The target is a NIPSNAP domain-containing protein from Pseudomonadota.

Target sequence: MIIDHRIYTLPHGKTEEYLQRYGRDGLPVQQKYLDGWLGCYVSEIGPLNQVLHLWAYESMADREQRRNAVENDPQWIDFKRGNIGTFAAQETRILKAAPFTPATLIKGLGGE

Starting nanobody (numbered sequentially, as is the target): EVQLVESGGGLVQAGGSLRLSCVASGIDVELYLLAWYRQPPGNERDWVATIVGGFIAYADSVKGRFTVSRDNAKNTLYLQMNSLEPEDTATYYCWDDDNEIWGQGTLVTVSS

Folding the sequences together gives this model.
Amino acid sequence: MIIDHRIYTLPHGKTEEYLQRYGRDGLPVQQKYLDGWLGCYVSEIGPLNQVLHLWAYESMADREQRRNAVENDPQWIDFKRGNIGTFAAQETRILKAAPFTPATLIKGLGGE
Amino acid sequence: EVQLVESGGGLVQAGGSLRLSCVASGIDVELYLLAWYRQPPGNERDWVATIVGGFIAYADSVKGRFTVSRDNAKNTLYLQMNSLEPEDTATYYCWDDDNEIWGQGTLVTVSS
Repeated sequence: MIIDHRIYTLPHGKTEEYLQRYGRDGLPVQQKYLDGWLGCYVSEIGPLNQVLHLWAYESMADREQRRNAVENDPQWIDFKRGNIGTFAAQETRILKAAPFTPATLIKGLGGE
Repeated sequence: EVQLVESGGGLVQAGGSLRLSCVASGIDVELYLLAWYRQPPGNERDWVATIVGGFIAYADSVKGRFTVSRDNAKNTLYLQMNSLEPEDTATYYCWDDDNEIWGQGTLVTVSS
């Protein structure tokens, strides 16, 4: 099990617009292929204007295969076209749960 | 501006070898999660390999035959392909996972 932690930094004042578009047009497409959603979070205190996407996968191979399926979906391609030029920074971290982390916290929610 | 430029594709006989290059600009190949994908004629893209830091993973179909490496001084990602089979015929793409950018691809044709 791994957790994909993606961090997007938006220009000041642009986070709400991105979240509305992602929730409407992006997330539903991802959930067709990804079943480990751990949530989408916004930085409240600390480095501001950041959106955090967390997804659980069985392995790196599972992550790459599922993400590739998303990347081939025309609806996702259209959504990503709206992302061009909108992020100030993008960052990815691959995490493992510490041994004492309950498995129920890292199963995620599927697109059901 | 992030750009990825693949090269080194061509025609090779089964059992042969070929090395692909992906020259990056706008990012540092040492720091980013980068991958190789391939698209066989008439099919969707398939994952080949991923590199991030000291971590490397391969798809089962290429494990033991393909090797990913990088040259930080040239800001270049490599894919060494050995023991090539006709099934390896595809357009090979470099992928920047952090910025979600594809290169334009380089064609590899493996004749029997």

Every structure and outcome here comes from comparing computer predictions, not from measurements.

The first trial makes two mutations in the binder's CDR3, W95H and E100L, and predicted binding is reduced relative to the starting design. Originally W95 rests against the target's E71, while E100 forms salt bridges with the target's R6 and K80 and a hydrogen bond with its Y8. Histidine offers less surface and leucine no charge, so either could be responsible. The variant has no reliable placement.

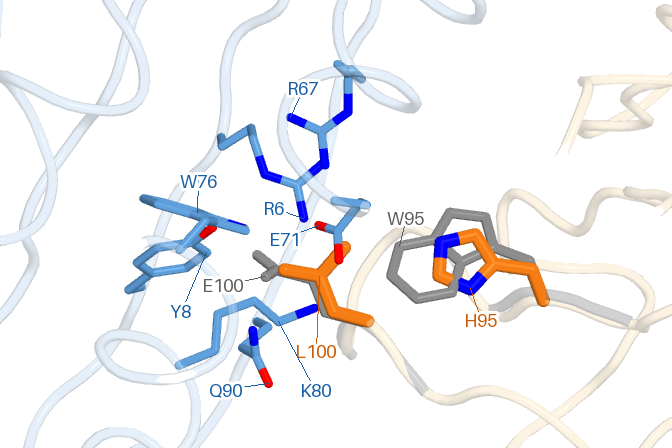
W95H and E100L overlaid on the earlier pose near R6, Y8, E71 and K80, with old side chains gray, new ones orange and target residues blue. Dashes in these pictures mark polar contacts in a single prediction; the discussion ignores those that don't recur across predictions.

The next trial combines L33W in CDR1, T50K in CDR2 and D97S in CDR3, and modelled binding weakens. In the starting design, L33 touches the target's I94, T50 hydrogen-bonds to its E64, and D97 pairs with its R6, R63 and R67. Serine gives up that charge pairing, but three changes and an uncertain pose leave the cause open.

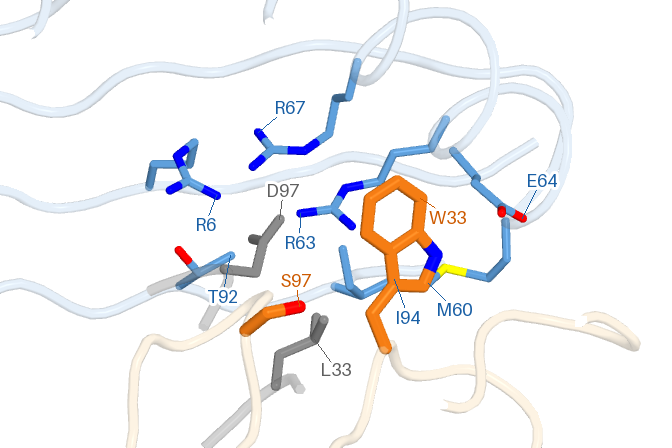
D97S and L33W near target R6, R63, R67 and I94.

Together, L33V, D97Q and E100R are predicted to hurt binding, and no dependable complex emerges. Valine shortens the side chain at 33, while the other two mutations remove both acids that pair with the target's R6. Placing an arginine in this positive patch plausibly adds repulsion.

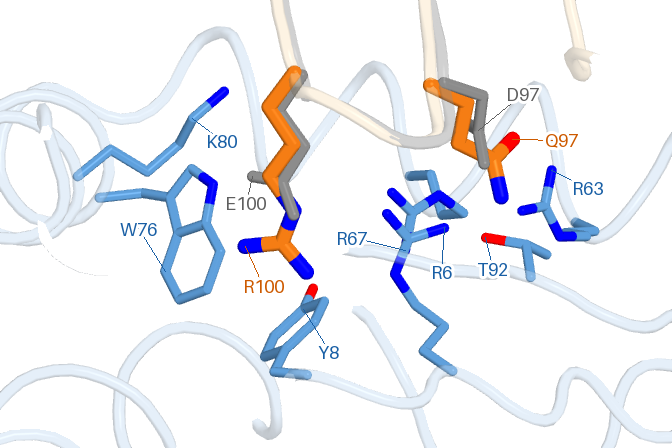
D97Q and E100R overlaid on the earlier pose near target R6, R63, R67 and K80.

With L33D and D97E, there is reason to expect weaker binding. Glutamate keeps the charge at 97 but reaches farther, and aspartate puts a charge where leucine met the target's hydrophobic I94. The pose is unresolved, and either change may be at fault.

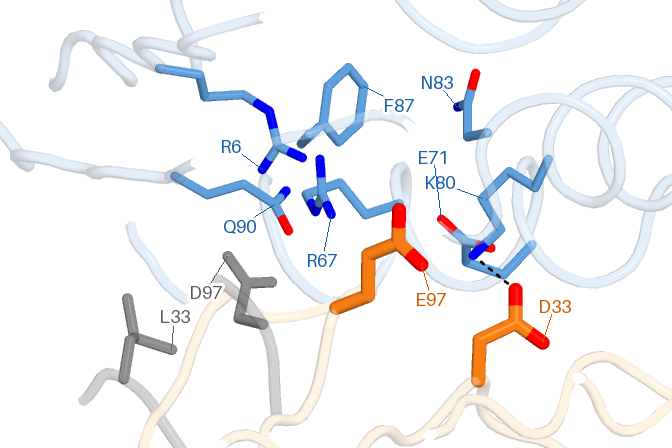
D97E and L33D with target R6, R67, K80 and Q90.

After A57I, D98P and N99T, the binder is predicted to hold on more tightly than the starting design. In CDR2, I57 reaches the target's M60, where alanine made no consistent contact. In CDR3, P98 keeps the backbone hydrogen bond to the target's R6 but drops the bonds to Q90 and T92, and position 99 still only grazes Q90. The binder's E100 trades its links to R6, Y8 and K80 for a salt bridge with R67. Added hydrophobic contact and a stiffer loop may both help. All three mutations carry forward into the current lead.

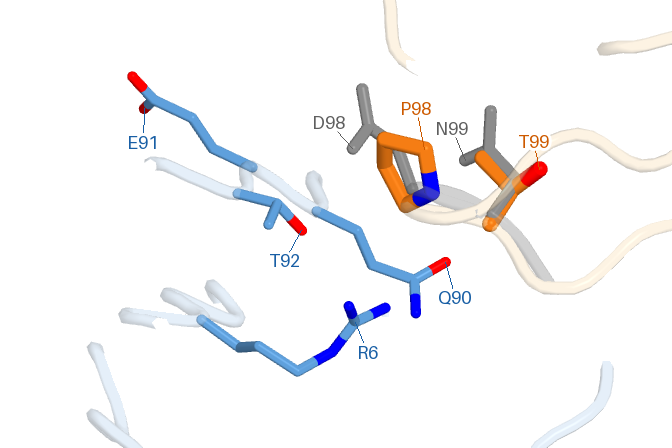
D98P and N99T beside target R6, Q90, E91 and T92.

The L33F variant probably binds much better, according to the prediction. In the current lead, leucine touches only the target's T92, whereas phenylalanine lies against M60, R63, T92 and I94. The ring appears to fill a space between helix and strand. In the binder's framework, W47 gains contact with the target's N68, and in CDR2, F55 meets M60, although a few contacts elsewhere are lost. F33 is kept.

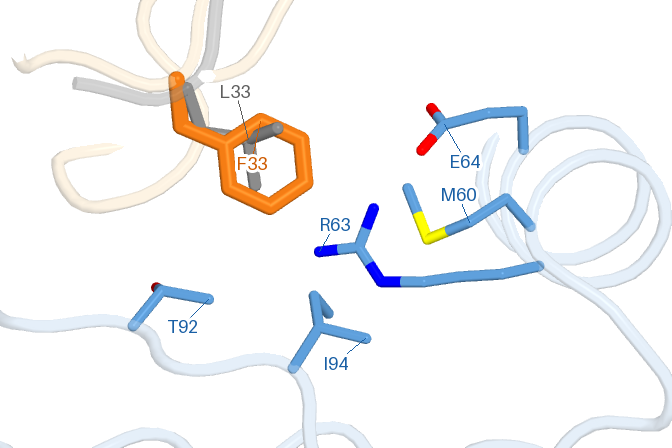
L33F among target M60, R63, T92 and I94.

For T50V, predicted binding falls far below that of the current lead, with no credible pose. Threonine both touches and hydrogen-bonds to the target's E64. Valine has nearly the same shape but no hydroxyl, which suggests that the hydrogen bond matters.

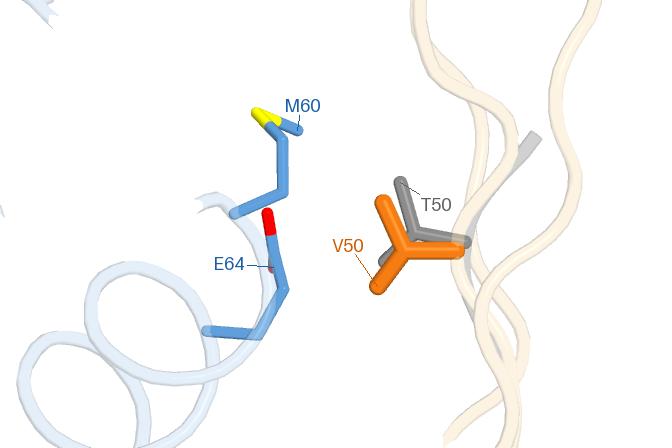
T50V overlaid on the earlier pose beside target M60 and E64.

Next comes T50N, and computed binding is greatly weakened. Asparagine still touches the target's E64 but makes no hydrogen bond to it. The binder's W47 loses N68 and its F55 loses M60, while some earlier contacts return. Polarity alone seems insufficient, and the hydroxyl's exact placement probably counts.

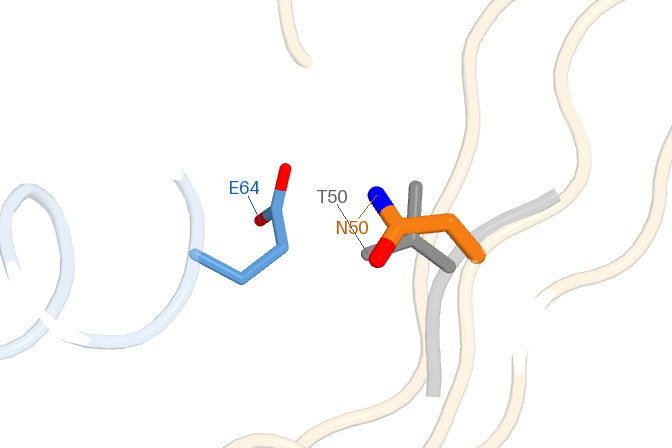
T50N beside target E64.

The pair D28P, in CDR1, and G54D, in CDR2, is predicted to help binding. Neither position contacts the target consistently, before or after. The binder's E100 does regain its salt bridges with the target's R6 and K80, but the contacts do not explain how these mutations bring that about. Both join the current lead.

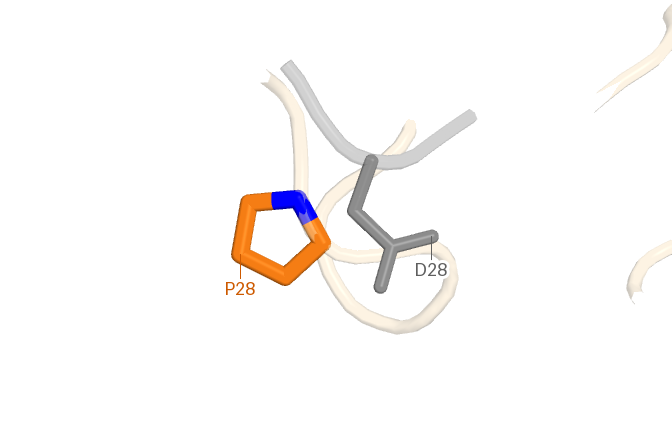
D28P, with no target residue close enough to be drawn.

Combining F33Y, I57L and T99I is expected to make binding much weaker, and the binder finds no settled position. The mutations add a hydroxyl to the ring facing the target's R63, T92 and I94, reshape the side chain on M60 and A61, and alter a residue that only brushes Q90. Their effects cannot be separated here.

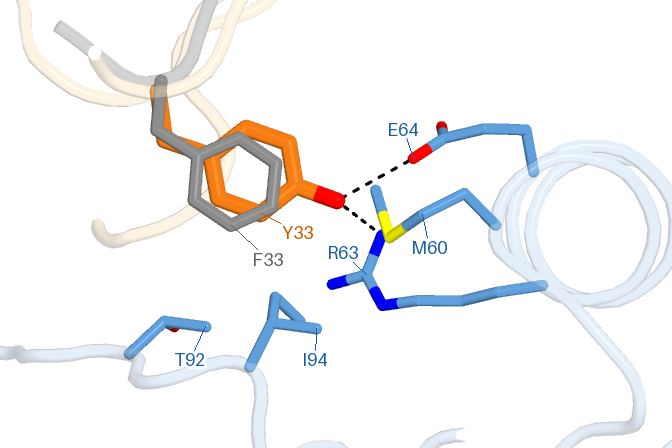
F33Y near target R63, T92 and I94.

After D97G and T99E, the modelled grip is far looser than the current lead's, and the pose is uncertain. Glycine cannot make the salt bridges to the target's R6, R63 and R67, and it makes the loop more flexible. A new acid at the peripheral position 99 apparently does not compensate.

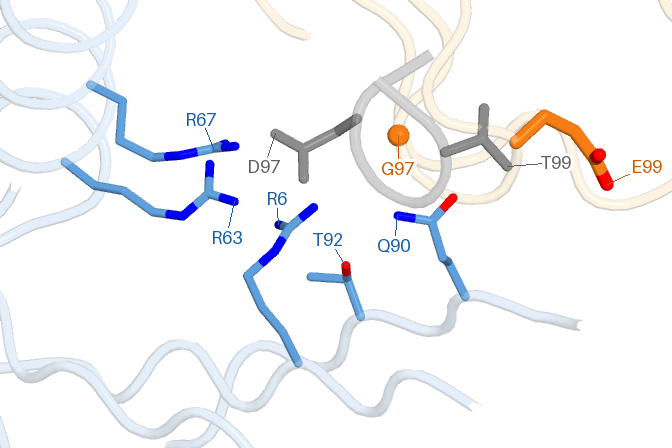
D97G and T99E overlaid on the earlier pose near target R6, R63, R67 and Q90.

The D97Y variant is predicted to bind far worse, with no convincing placement. This trial isolates position 97, where a bulky neutral ring replaces a small acid among three target arginines. Lost charge and crowding are both plausible causes.

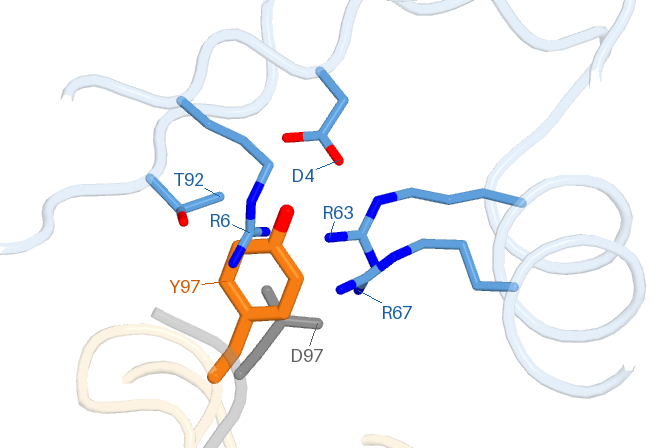
D97Y overlaid on the earlier pose among target R6, R63 and R67.

The reversion P98D sharply reduces predicted binding. Proline lies against the target's E91 and T92. Aspartate keeps the backbone bond to R6 and the contact with E91, and it even adds hydrogen bonds to T92. Extra hydrogen bonds are thus no guarantee of a gain. Proline's rigidity may be worth more, or an acid may sit poorly beside E91.

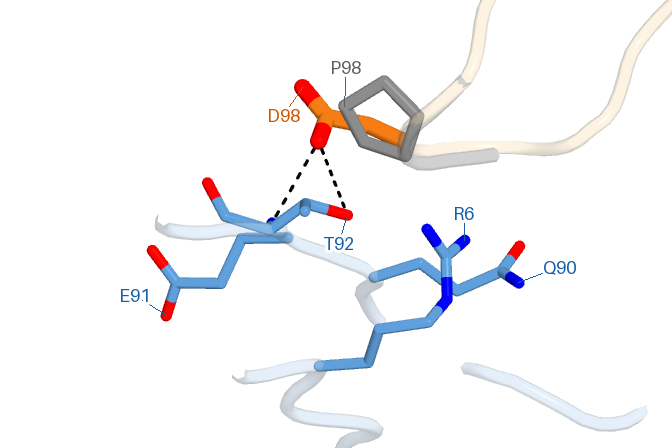
P98D beside target R6, E91 and T92.

With V52G, I57A and P98D together, modelled binding is much weakened and no clear pose remains. The binder's V52, in CDR2, only skims the target's M60, while I57 covers M60 and A61, so both mutations strip away nonpolar surface. Since P98D is costly alone, their share is unknown.

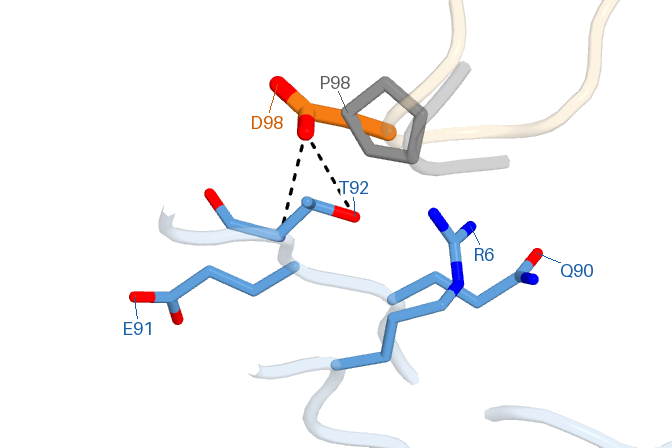
P98D near target R6, Q90, E91 and T92.

On its own, D97P is predicted to hurt binding severely, leaving no trustworthy pose. Proline removes the charge that pairs with the target's arginines, and it constrains a backbone that hydrogen-bonds to R6. A residue that suits position 98 need not suit its neighbor.

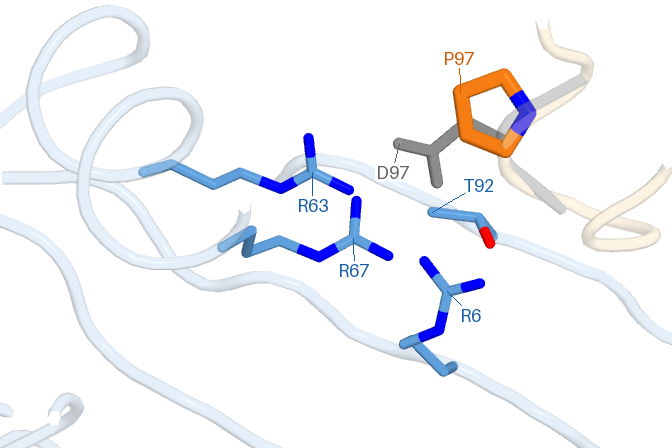
D97P overlaid on the earlier pose near target R6, R63 and R67.

Pairing F33Y with I57L gives reason to expect much weaker binding. Leucine touches the target's M60 and A61 just as isoleucine does. Tyrosine keeps the ring's contacts and adds hydrogen bonds to R63 and E64. The contacts alone do not account for the decline.

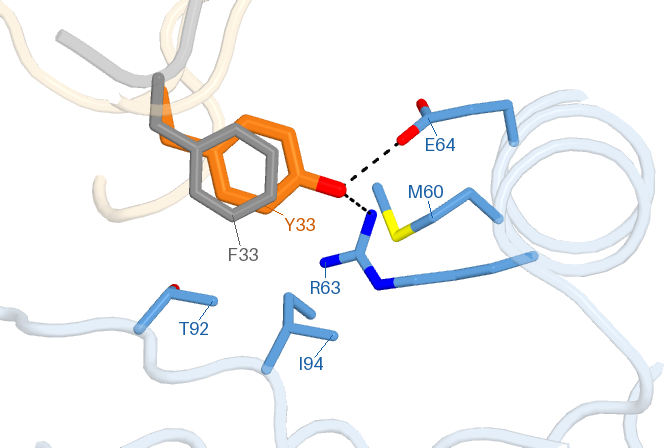
F33Y among target R63, E64, T92 and I94.

After T50Y and E100R, the binder is predicted to hold on far more loosely, with no well-defined placement. A large ring replaces the threonine bonded to the target's E64, and a positive charge replaces the acid paired with its R6, R67 and K80. Crowding, repulsion or both could be responsible.

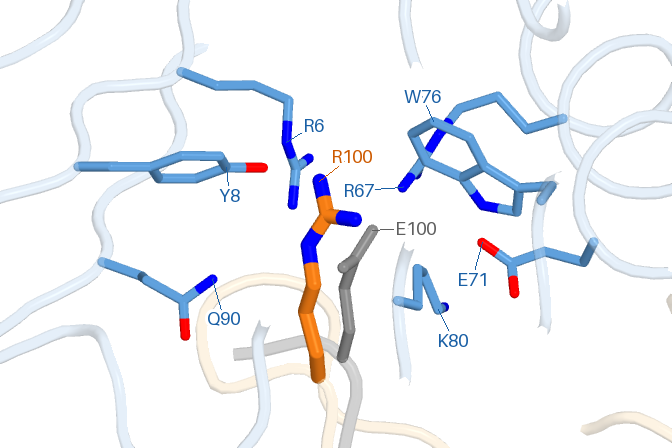
E100R overlaid on the earlier pose near target R6, R67 and K80.

The variant with F33Y alone probably binds far worse, by prediction. Tyrosine lies against the target's M60, T92 and I94 and hydrogen-bonds to R63, while the binder's P98 loses contact with T92. The hydroxyl may be costly to bury, or may nudge the ring out of place. This mutation could be enough to explain both earlier declines involving Y33.

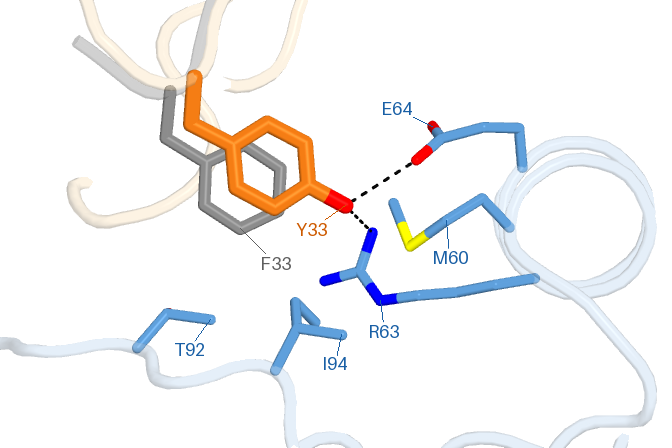
F33Y among target M60, R63, T92 and I94.

For I57Y with P98A, predicted binding is reduced relative to the current lead. Tyrosine keeps the target's M60 but loses A61. Alanine bonds through its backbone to R6 and Q90 but lacks proline's contacts with E91 and T92. The binder's W47 also shifts from N68 toward A61, and its F55 leaves M60. Poorer packing at either mutated site may be the cause.

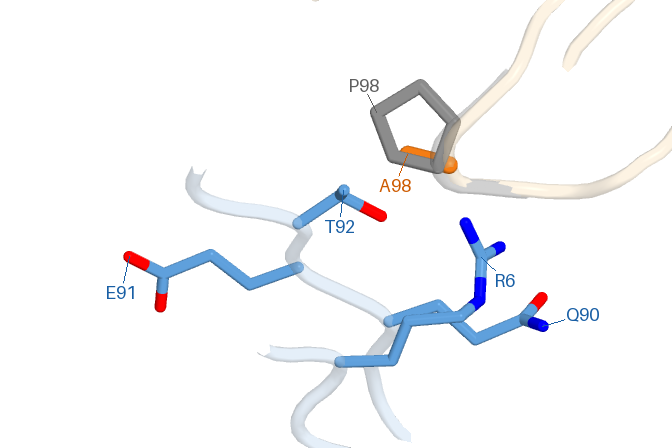
P98A beside target R6, Q90, E91 and T92.

The best design overall carries D28P, L33F, G54D, A57I, D98P and N99T. It is predicted to bind far better than the starting nanobody, with a confidently modelled interface.

Final sequence: EVQLVESGGGLVQAGGSLRLSCVASGIPVELYFLAWYRQPPGNERDWVATIVGDFIIYADSVKGRFTVSRDNAKNTLYLQMNSLEPEDTATYYCWDDPTEIWGQGTLVTVSS

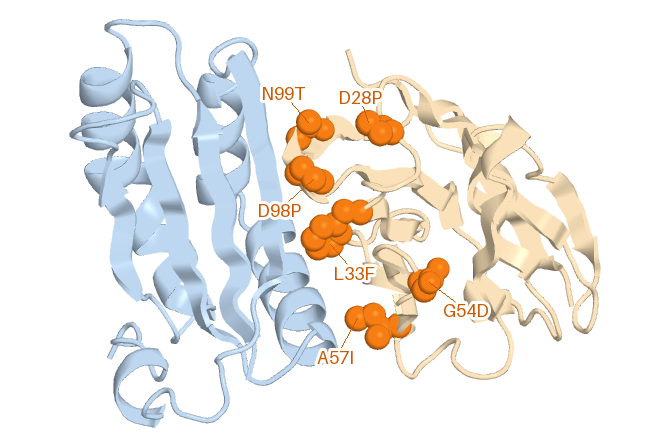
The final complex, with the target pale blue, the binder pale orange and side chains that differ from the start as orange spheres.

The predictions favor a binder that meets this target's positive patch with acids: D97 against the target's R6, R63 and R67, and E100 against R6, R67 and K80. The evidence is firmer for D97, since E100 is never changed alone. They also favor phenylalanine at 33 against R63, T92 and I94, threonine at 50 to hydrogen-bond with E64, and proline at 98 against E91 and T92. Isoleucine at 57 appears to suit M60 and A61, though no trial isolates it. Further contact comes from the binder's F55 on M60, W95 on E71, and framework residues Y37, E44, R45 and W47 along the helix bearing E64, N68 and N72.

The predictions argue against removing or reversing the charges at 97 and 100, adding a hydroxyl to the ring at 33, replacing T50 even with a similar residue, and returning to aspartate at 98. At 33 and 98, they prefer a close nonpolar fit to additional hydrogen bonds.